# Shaping a nanobody against SH3 domain-binding glutamic acid-rich-like protein 3

A threonine on a helix sits at the heart of this site on our target, SH3 domain-binding glutamic acid-rich-like protein 3. Its side chain offers both a methyl group for packing and a hydroxyl for hydrogen bonding, and our binder, a nanobody, gathers around it. Every structure here is a model, and every effect on binding comes from calculation rather than experiment.

The target sequence: MSGLRVYSTSVTGSREIKSQQSEVTRILDGKRIQYQLVDISQDNALRDEMRTLAGNPKATPPQIVNGDHYCGDYELFVEAVEQNTLQEFLKLA

The starting nanobody: QVQLQESGGGLVQAGGSLRLSCAASGNLASIYYVGWYRQAPGKEREFVAAINGNGFTNYADSVKGRFTISRDNAKNTVYLQMNSLKPEDTAVYYCASGPGGYWGQGTQVTVSS

Folding the sequences together gives this model.
């Protein structure tokens, strides 16, 4: 079972964050890749966890992890899609 | 399969110190994220501190400057050094490899005034 998680926020004033996290989930849904959506607006602990996983105290959604391995942020995700390396980026078989 | 087990809790007076241990049953170096969380009676579980595989640490504002998380891969243990303890730090403390990871029984920390 995949441990793929996408850290997101349902409460944000940032059009950039809304657009980026929507694009990530749209692409994953379209490719039928299973993932858990983690909403950091529900709990400050989730934001701190996301930032610790990313190794960046200012990290913002979306952030992608598989199990306890950090995959990357929006820009790295889009690059992986463009290069047709998404499976490797997500740490999938 | 690596599991995490908490220890080191106890009763301590306000202003005192405790060191919690999070022992891995296997190779801690293979676990990228270890976080400490706590839950007081009637409250939701909250983040305390975390450390990743590269040594990056993060702390909740309420404990910053008082608590220190550290990682000793040779001893397969993550420590939480808790100084200047306050009654509001009273809780069951848990370590875990993330929200989807294993959560142990926890270790009780009680800070008397």
């Amino acid at each position: 079972m995949s441990g793929l998680r996408v850290y997101s926020t349902s409460v944000t004033g940032s059009r950039e964050i809304k657009s980026q996290q929507s694009e990530v989930t749209r692409i994953l849904d379209g490719k039928r890749i299973q993932y858990q959506l983690v909403d950091i607006s529900q709990d400050n602990a989730l934001r701190d966890e996301m930032r610790t996983l990313a190794g960046n105290p200012k990290a913002t959604p979306p952030q992608i992890v598989n199990g306890d391995h950090y995959c990357g942020d929006y820009e790295l995700f889009v690059e992986a899609v463009e290069q047709n390396t998404l499976q490797e980026f997500l740490k999938l078989a | 399969q690596v599991q995490l087990q908490e220890s080191g809790g106890g009763l301590v007076q306000a202003g005192g110190s405790l060191r919690l241990s999070c022992a891995a049953s296997g190779n801690l170096a293979s676990i990228y994220y270890v976080g400490w969380y706590r839950q007081a009676p009637g409250k939701e579980r909250e983040f305390v501190a975390a450390i990743n595989g590269n040594g990056f640490t993060n702390y909740a504002d309420s404990v910053k400057g008082r608590f220190t998380i550290s990682r000793d891969n040779a001893k397969n243990t993550v420590y939480l050094q808790m100084n200047s303890l306050k009654p509001e730090d009273t809780a069951v403390y848990y370590c875990a490899s993330g929200p989807g990871g294993y959560w142990g029984q926890g270790t009780q920390v009680t800070v008397s005034s």

Numbering runs sequentially along each chain, with no antibody scheme. The threonine is the target's Thr52, approached by the binder's Tyr33 in CDR1 and by Ala50, Asn52, Phe56 and Asn58 in CDR2. Nearby on the target lie Asp48, Glu49 and Leu53, with Asp68 in a neighboring loop.

All mutations are in the binder. Each variant is made from and compared with the incumbent, the best design up to that point.

## A50P

The binder's Ala50, in CDR2, rests against the target's Thr52. Should A50P be considered a gain-of-binding variant?

No, it is predicted to lose a great deal of binding. The model cannot place it reliably, so there are no new contacts to read. Proline removes a backbone NH and restricts the chain, which may distort the base of CDR2.

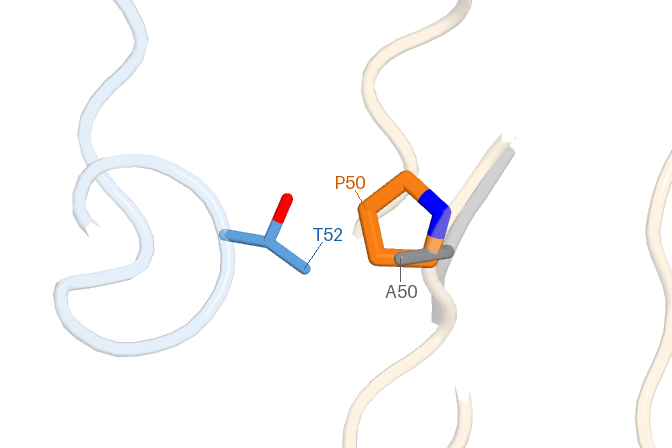
A50P laid onto the earlier pose beside target Thr52, with the old side chain gray, the new one orange and target residues blue. Throughout, dashed lines are the polar contacts of just the one model drawn; the discussion ignores those that don't recur across predictions.

## I31R/N52Y/P99K

The binder's Ile31 in CDR1 grazes the target's Asp68, its Asn52 hydrogen-bonds to the backbone of target Thr52, and its Pro99 in CDR3 lies against target Glu49. Could I31R/N52Y/P99K give the binder a tighter hold on the target?

No, the modelled hold is far looser, and no dependable pose emerges. Positive charges near acidic residues look attractive, but all three side chains grow, and tyrosine is unlikely to reproduce asparagine's short hydrogen bond. We cannot single out a culprit.

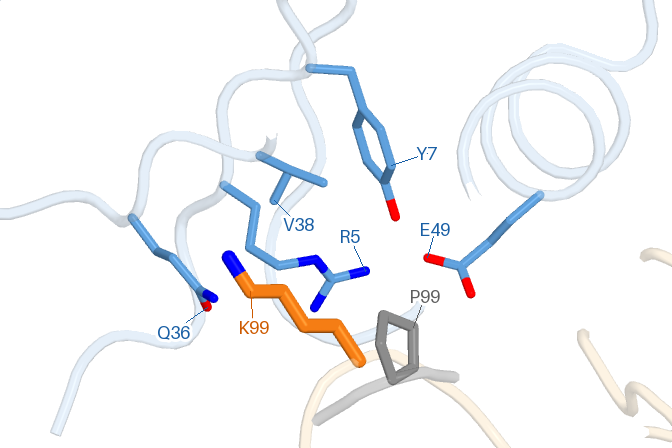
P99K laid onto the earlier pose, with target Arg5, Tyr7, Gln36, Val38 and Glu49.

## P99R

Now the binder's Pro99, against the target's Glu49, changes alone. Is binding preserved, improved, or reduced following P99R?

Reduced, in the prediction. The pose is too uncertain to show a salt bridge. A long cationic side chain may fit poorly here, perhaps because the target's own Arg5 is nearby.

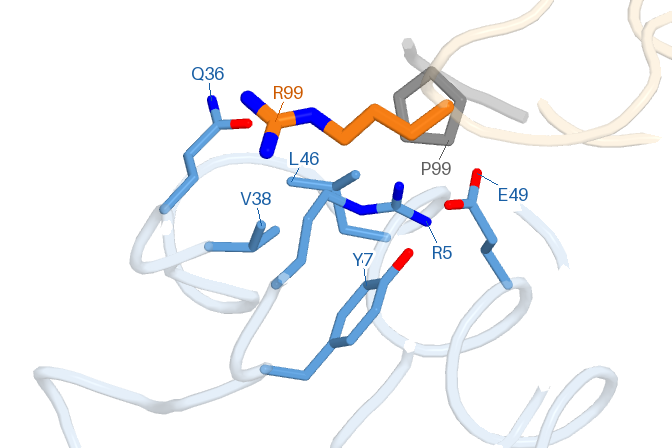
P99R with target Arg5, Tyr7, Gln36, Val38, Leu46 and Glu49.

## Y32N

The binder's Tyr32, in CDR1, leans on the target's Leu53 and Asp68. It hydrogen-bonds to the Leu53 backbone, while its own backbone bonds to Asp68. What is the verdict on Y32N: tighter, looser, or the same binding?

Tighter, by the calculation, and this variant becomes the incumbent. Asn32 keeps the packing and backbone bond with Asp68 but gives up Leu53. The contacts do not explain the gain.

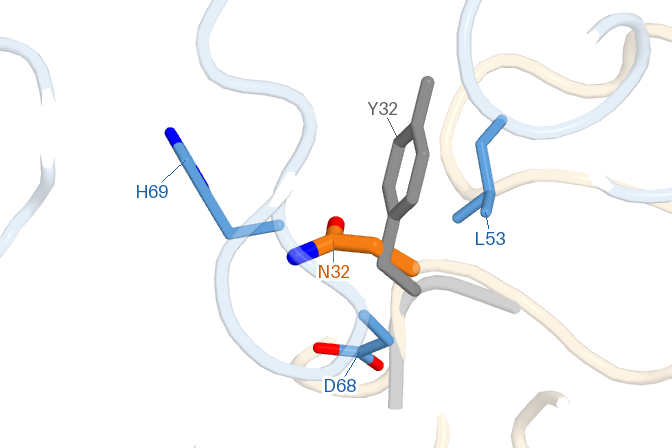
Y32N with target Leu53, Asp68 and His69.

## I31L

The binder's Ile31 only brushes the target's Asp68. Does I31L count as a gain-of-binding variant?

No, the predicted effect is about neutral, and the incumbent stays. Leucine makes the same glancing contact, so moving a branch on this peripheral side chain seems to matter little.

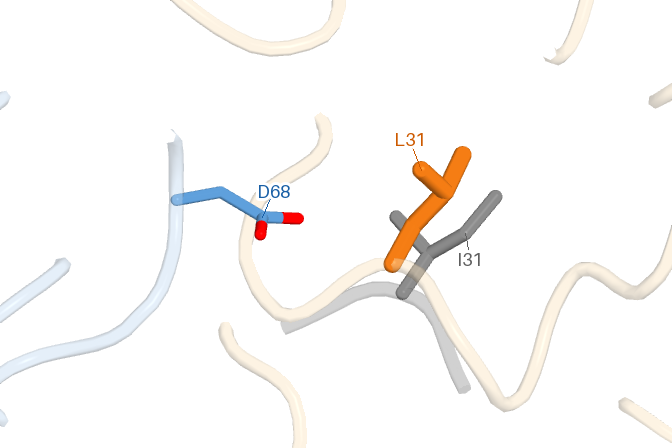
I31L beside target Asp68.

## I31V/F56Y/S97D

The binder's Ile31 and its CDR3 residue Ser97 both skim the target's Asp68. Its Phe56 covers target Thr52 and the following loop at Gly55, Asn56 and Pro57. Could I31V/F56Y/S97D tighten the hold?

No, the computed hold is much looser, with no trustworthy pose. The new aspartate might repel Asp68, or the added hydroxyl might disturb the ring's seat, but this variant cannot separate those possibilities.

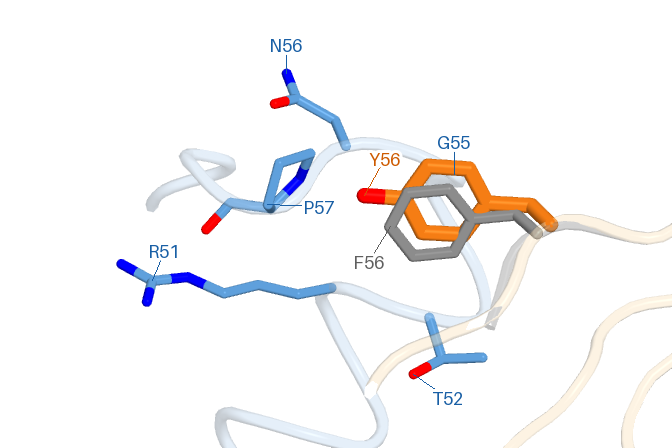
F56Y with target Arg51, Thr52, Gly55, Asn56 and Pro57.

## I31L/P99A/G100L

The binder's Ile31 sits at the edge of the target's Asp68. In CDR3, Pro99 meets target Glu49, and Gly100 hardly reaches target Arg5. Is binding preserved, improved, or reduced following I31L/P99A/G100L?

Improved, according to the model, and all three mutations enter the incumbent. Leu31 still just grazes Asp68. Ala99 forms a backbone hydrogen bond to Glu49, plausibly through the NH that proline lacks, and Leu100 finds a hydrophobic partner in the target's Leu46. Elsewhere, binder Asn58 gains a hydrogen bond to target Asp48, while framework Tyr37 loses its packing against Glu49.

Since I31L alone was neutral, the CDR3 pair probably supplies the gain, though we cannot divide the credit between them.

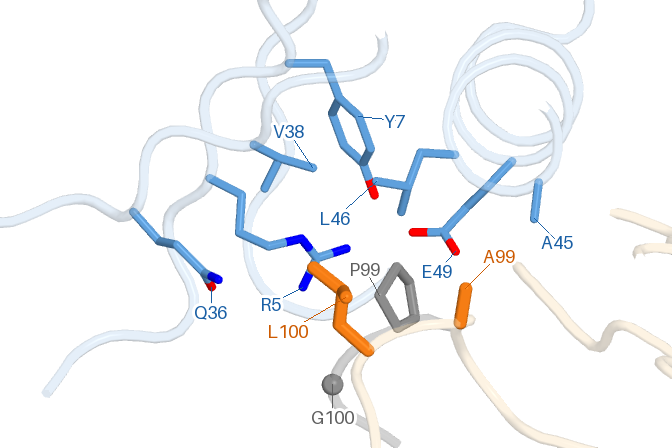
P99A/G100L with target Arg5, Tyr7, Gln36, Val38, Ala45, Leu46 and Glu49.

## N58G

The binder's Asn58 hydrogen-bonds to the target's Thr52 and to both the backbone and side chain of Asp48. Your verdict on N58G: tighter, looser, or the same?

Far looser, the model says, so Asn58 stays. Glycine retains only a faint contact with Thr52. An amide can both donate and accept hydrogen bonds, and losing that link to the helix probably explains the drop.

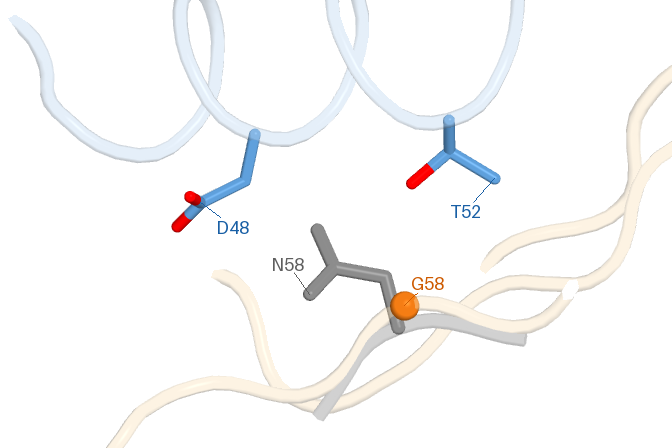
N58G with target Asp48 and Thr52.

## A50P in the current incumbent

The binder's Ala50 still touches the target's Thr52, but CDR1 and CDR3 have changed. Should A50P be considered a gain-of-binding variant in this setting?

No, predicted binding falls steeply, again without a reliable pose. The same result in two backgrounds suggests a local problem with proline.

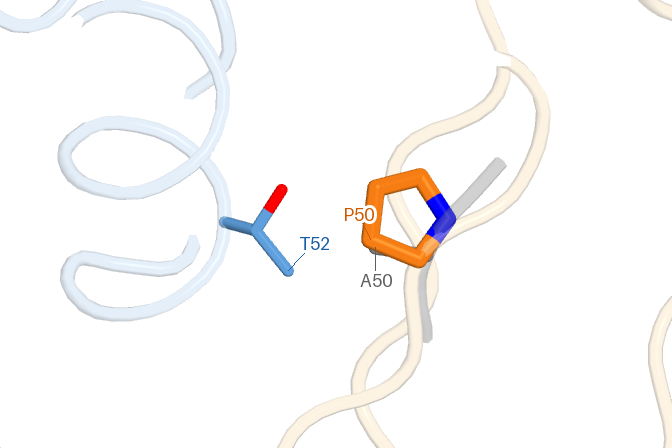
A50P laid onto the earlier pose next to target Thr52.

## L31V

The binder's Leu31 makes only light contact with the target's Asp68. Could L31V give a tighter hold?

No, the expected hold stays similar, and leucine is retained. Valine brushes Asp68 too. Isoleucine, leucine and valine appear roughly interchangeable in the settings seen so far.

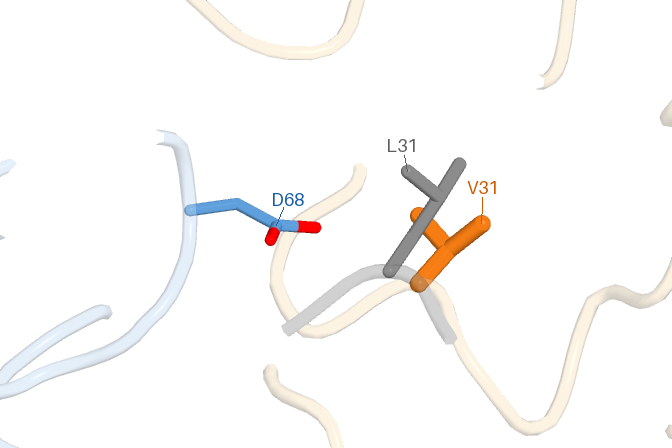
L31V beside target Asp68.

## F56L

The ring of binder Phe56 spans the target's Thr52, Gly55, Asn56 and Pro57. Is binding preserved, improved, or reduced following F56L?

Sharply reduced, in the calculation, and the variant has no convincing pose. Being hydrophobic is apparently not enough: a flat ring probably covers this glycine- and proline-containing loop better than a smaller, branched side chain.

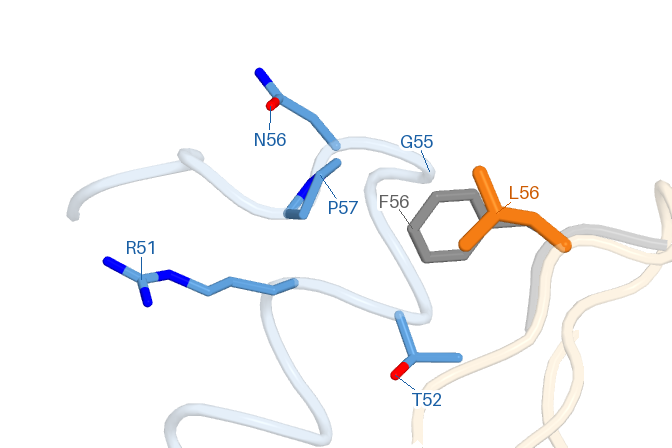
F56L with target Arg51, Thr52, Gly55, Asn56 and Pro57.

## N32F

The binder's Asn32 nestles against the target's Asp68 and bonds to it through its own backbone. How would you call N32F: tighter, looser, or the same?

About the same, as modelled, so Asn32 remains. Phenylalanine touches both Asp68 and target Leu53, but the backbone hydrogen bond disappears. The gain and loss may cancel.

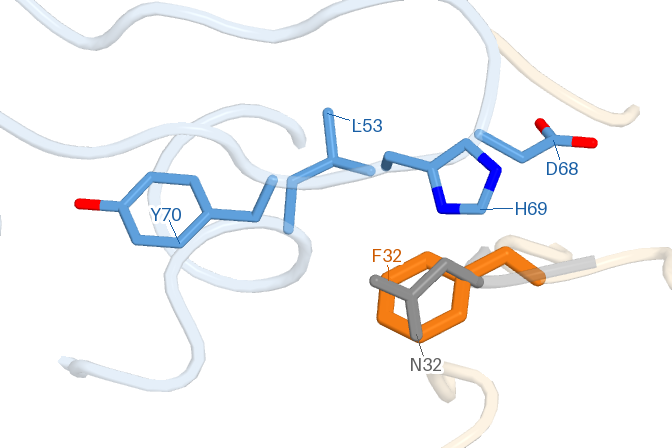
N32F with target Leu53, Asp68, His69 and Tyr70.

## N32W

We start again from binder Asn32, with its packing and backbone bond to the target's Asp68. Is N32W a gain-of-binding variant?

Yes, it is predicted to gain binding, and it becomes the incumbent. Tryptophan lies against target Leu53 and Tyr70, hydrogen-bonds to the Leu53 backbone, and forms a backbone-to-backbone bond with Asp68.

Tyrosine also bonded to Leu53, yet lost out to asparagine, so that bond alone is an unlikely explanation. The indole may succeed by combining it with a reach to Tyr70 that none of the other side chains shows.

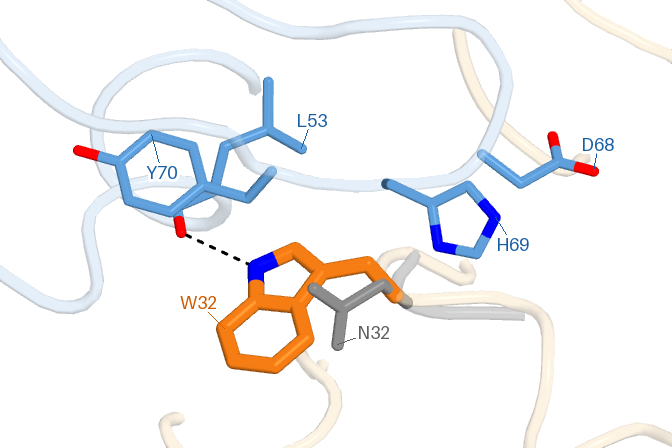
N32W with target Leu53, Asp68, His69 and Tyr70.

## L31I/Y33F/L100N

In this incumbent, binder Leu31 rests on the target's Asp68, and Leu100 now lies against target Val38. Binder Tyr33 contacts target Glu49, Thr52 and Leu53. Could L31I/Y33F/L100N strengthen the hold?

No, the predicted hold is far looser. Ile31 has no consistent contact, Phe33 keeps tyrosine's partners, and Asn100 only skims target Val38 and Leu46. Putting a polar amide beside those hydrophobic residues is a plausible cause, but the other two mutations may contribute.

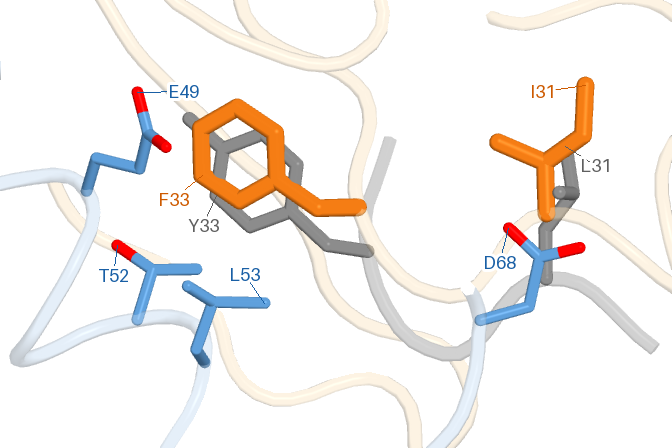
Y33F and L31I with target Glu49, Thr52, Leu53 and Asp68.

## A50K

The methyl group of binder Ala50 meets the target's Thr52, near acidic Asp48 and Glu49. Is binding preserved, improved, or reduced following A50K?

Greatly reduced, by prediction, with no settled pose. Lysine probably lacks room here, whatever the nearby charges offer. Together with proline's result, this suggests a need for a small residue with an ordinary backbone.

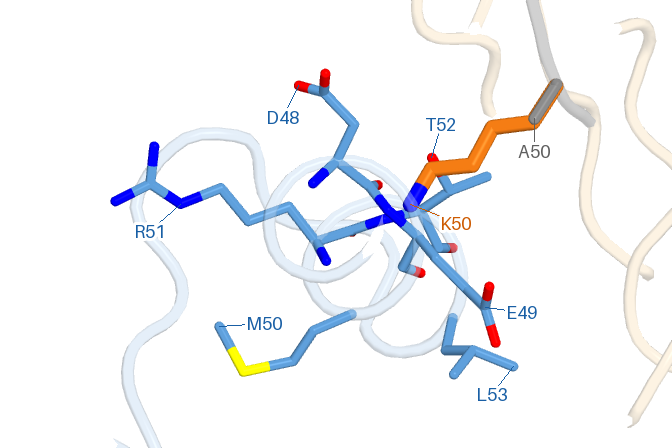
A50K laid onto the earlier pose, with target Asp48, Glu49, Met50, Arg51, Thr52 and Leu53.

## L100M

The binder's Leu100 sits against Val38 on a target strand. What is your verdict on L100M: tighter, looser, or the same?

Much looser, in the model, so leucine stays. Methionine contacts target Leu46 instead. Its flexible, unbranched chain may fill the space less well, but leucine itself touched Leu46 earlier, so the switch does not fully explain so large a loss.

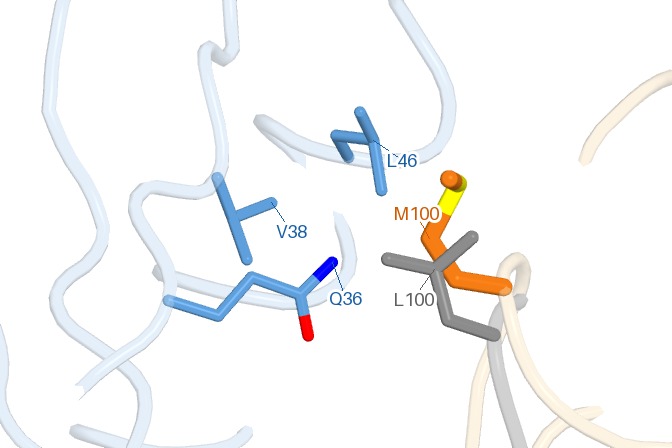
L100M with target Gln36, Val38 and Leu46.

## What the target asks of a binder

The best design overall is the N32W variant, which carries I31L/Y32W/P99A/G100L relative to the start. Its predicted binding is far better than the starting nanobody's, although confidence in the modelled interface is only moderate.

Its sequence: QVQLQESGGGLVQAGGSLRLSCAASGNLASLWYVGWYRQAPGKEREFVAAINGNGFTNYADSVKGRFTISRDNAKNTVYLQMNSLKPEDTAVYYCASGALGYWGQGTQVTVSS

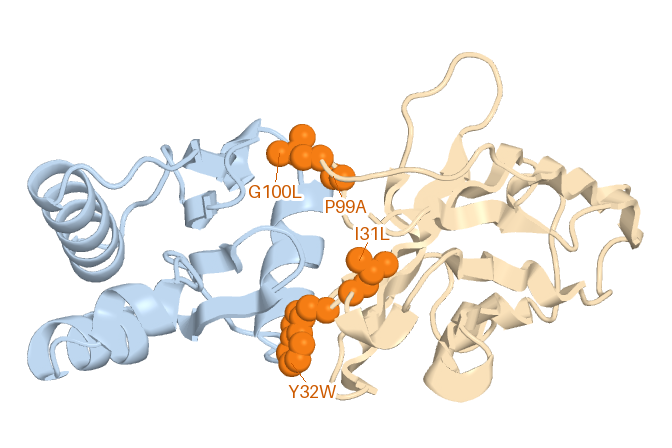
The whole final complex, with the target pale blue, the binder pale orange and side chains that differ from the start as orange spheres.

Around the target's Thr52, the predictions favor keeping the binder's CDR2 intact: a small alanine at 50, a flat phenylalanine at 56 over the adjoining loop, and a hydrogen-bonding asparagine at 58 reaching Asp48 and Thr52. Binder Asn52, Tyr33 and framework Phe47 also line the helix, though none was tested alone.

On the flanks, they favor tryptophan at binder position 32, joining the target's Leu53, Asp68 and Tyr70. In CDR3 they favor alanine at 99, with its backbone free to bond to target Glu49, paired with leucine at 100 near target Val38 and Leu46. Binder position 31 accepted several branched aliphatic side chains before tryptophan arrived beside it.

They argue against proline or lysine at binder position 50, leucine at 56, glycine at 58, arginine at 99 and methionine at 100. Although the site is rich in acidic residues, every variant that added a positive charge fared worse, so the predictions favor close shape fit and well-placed hydrogen bonds over charge matching alone.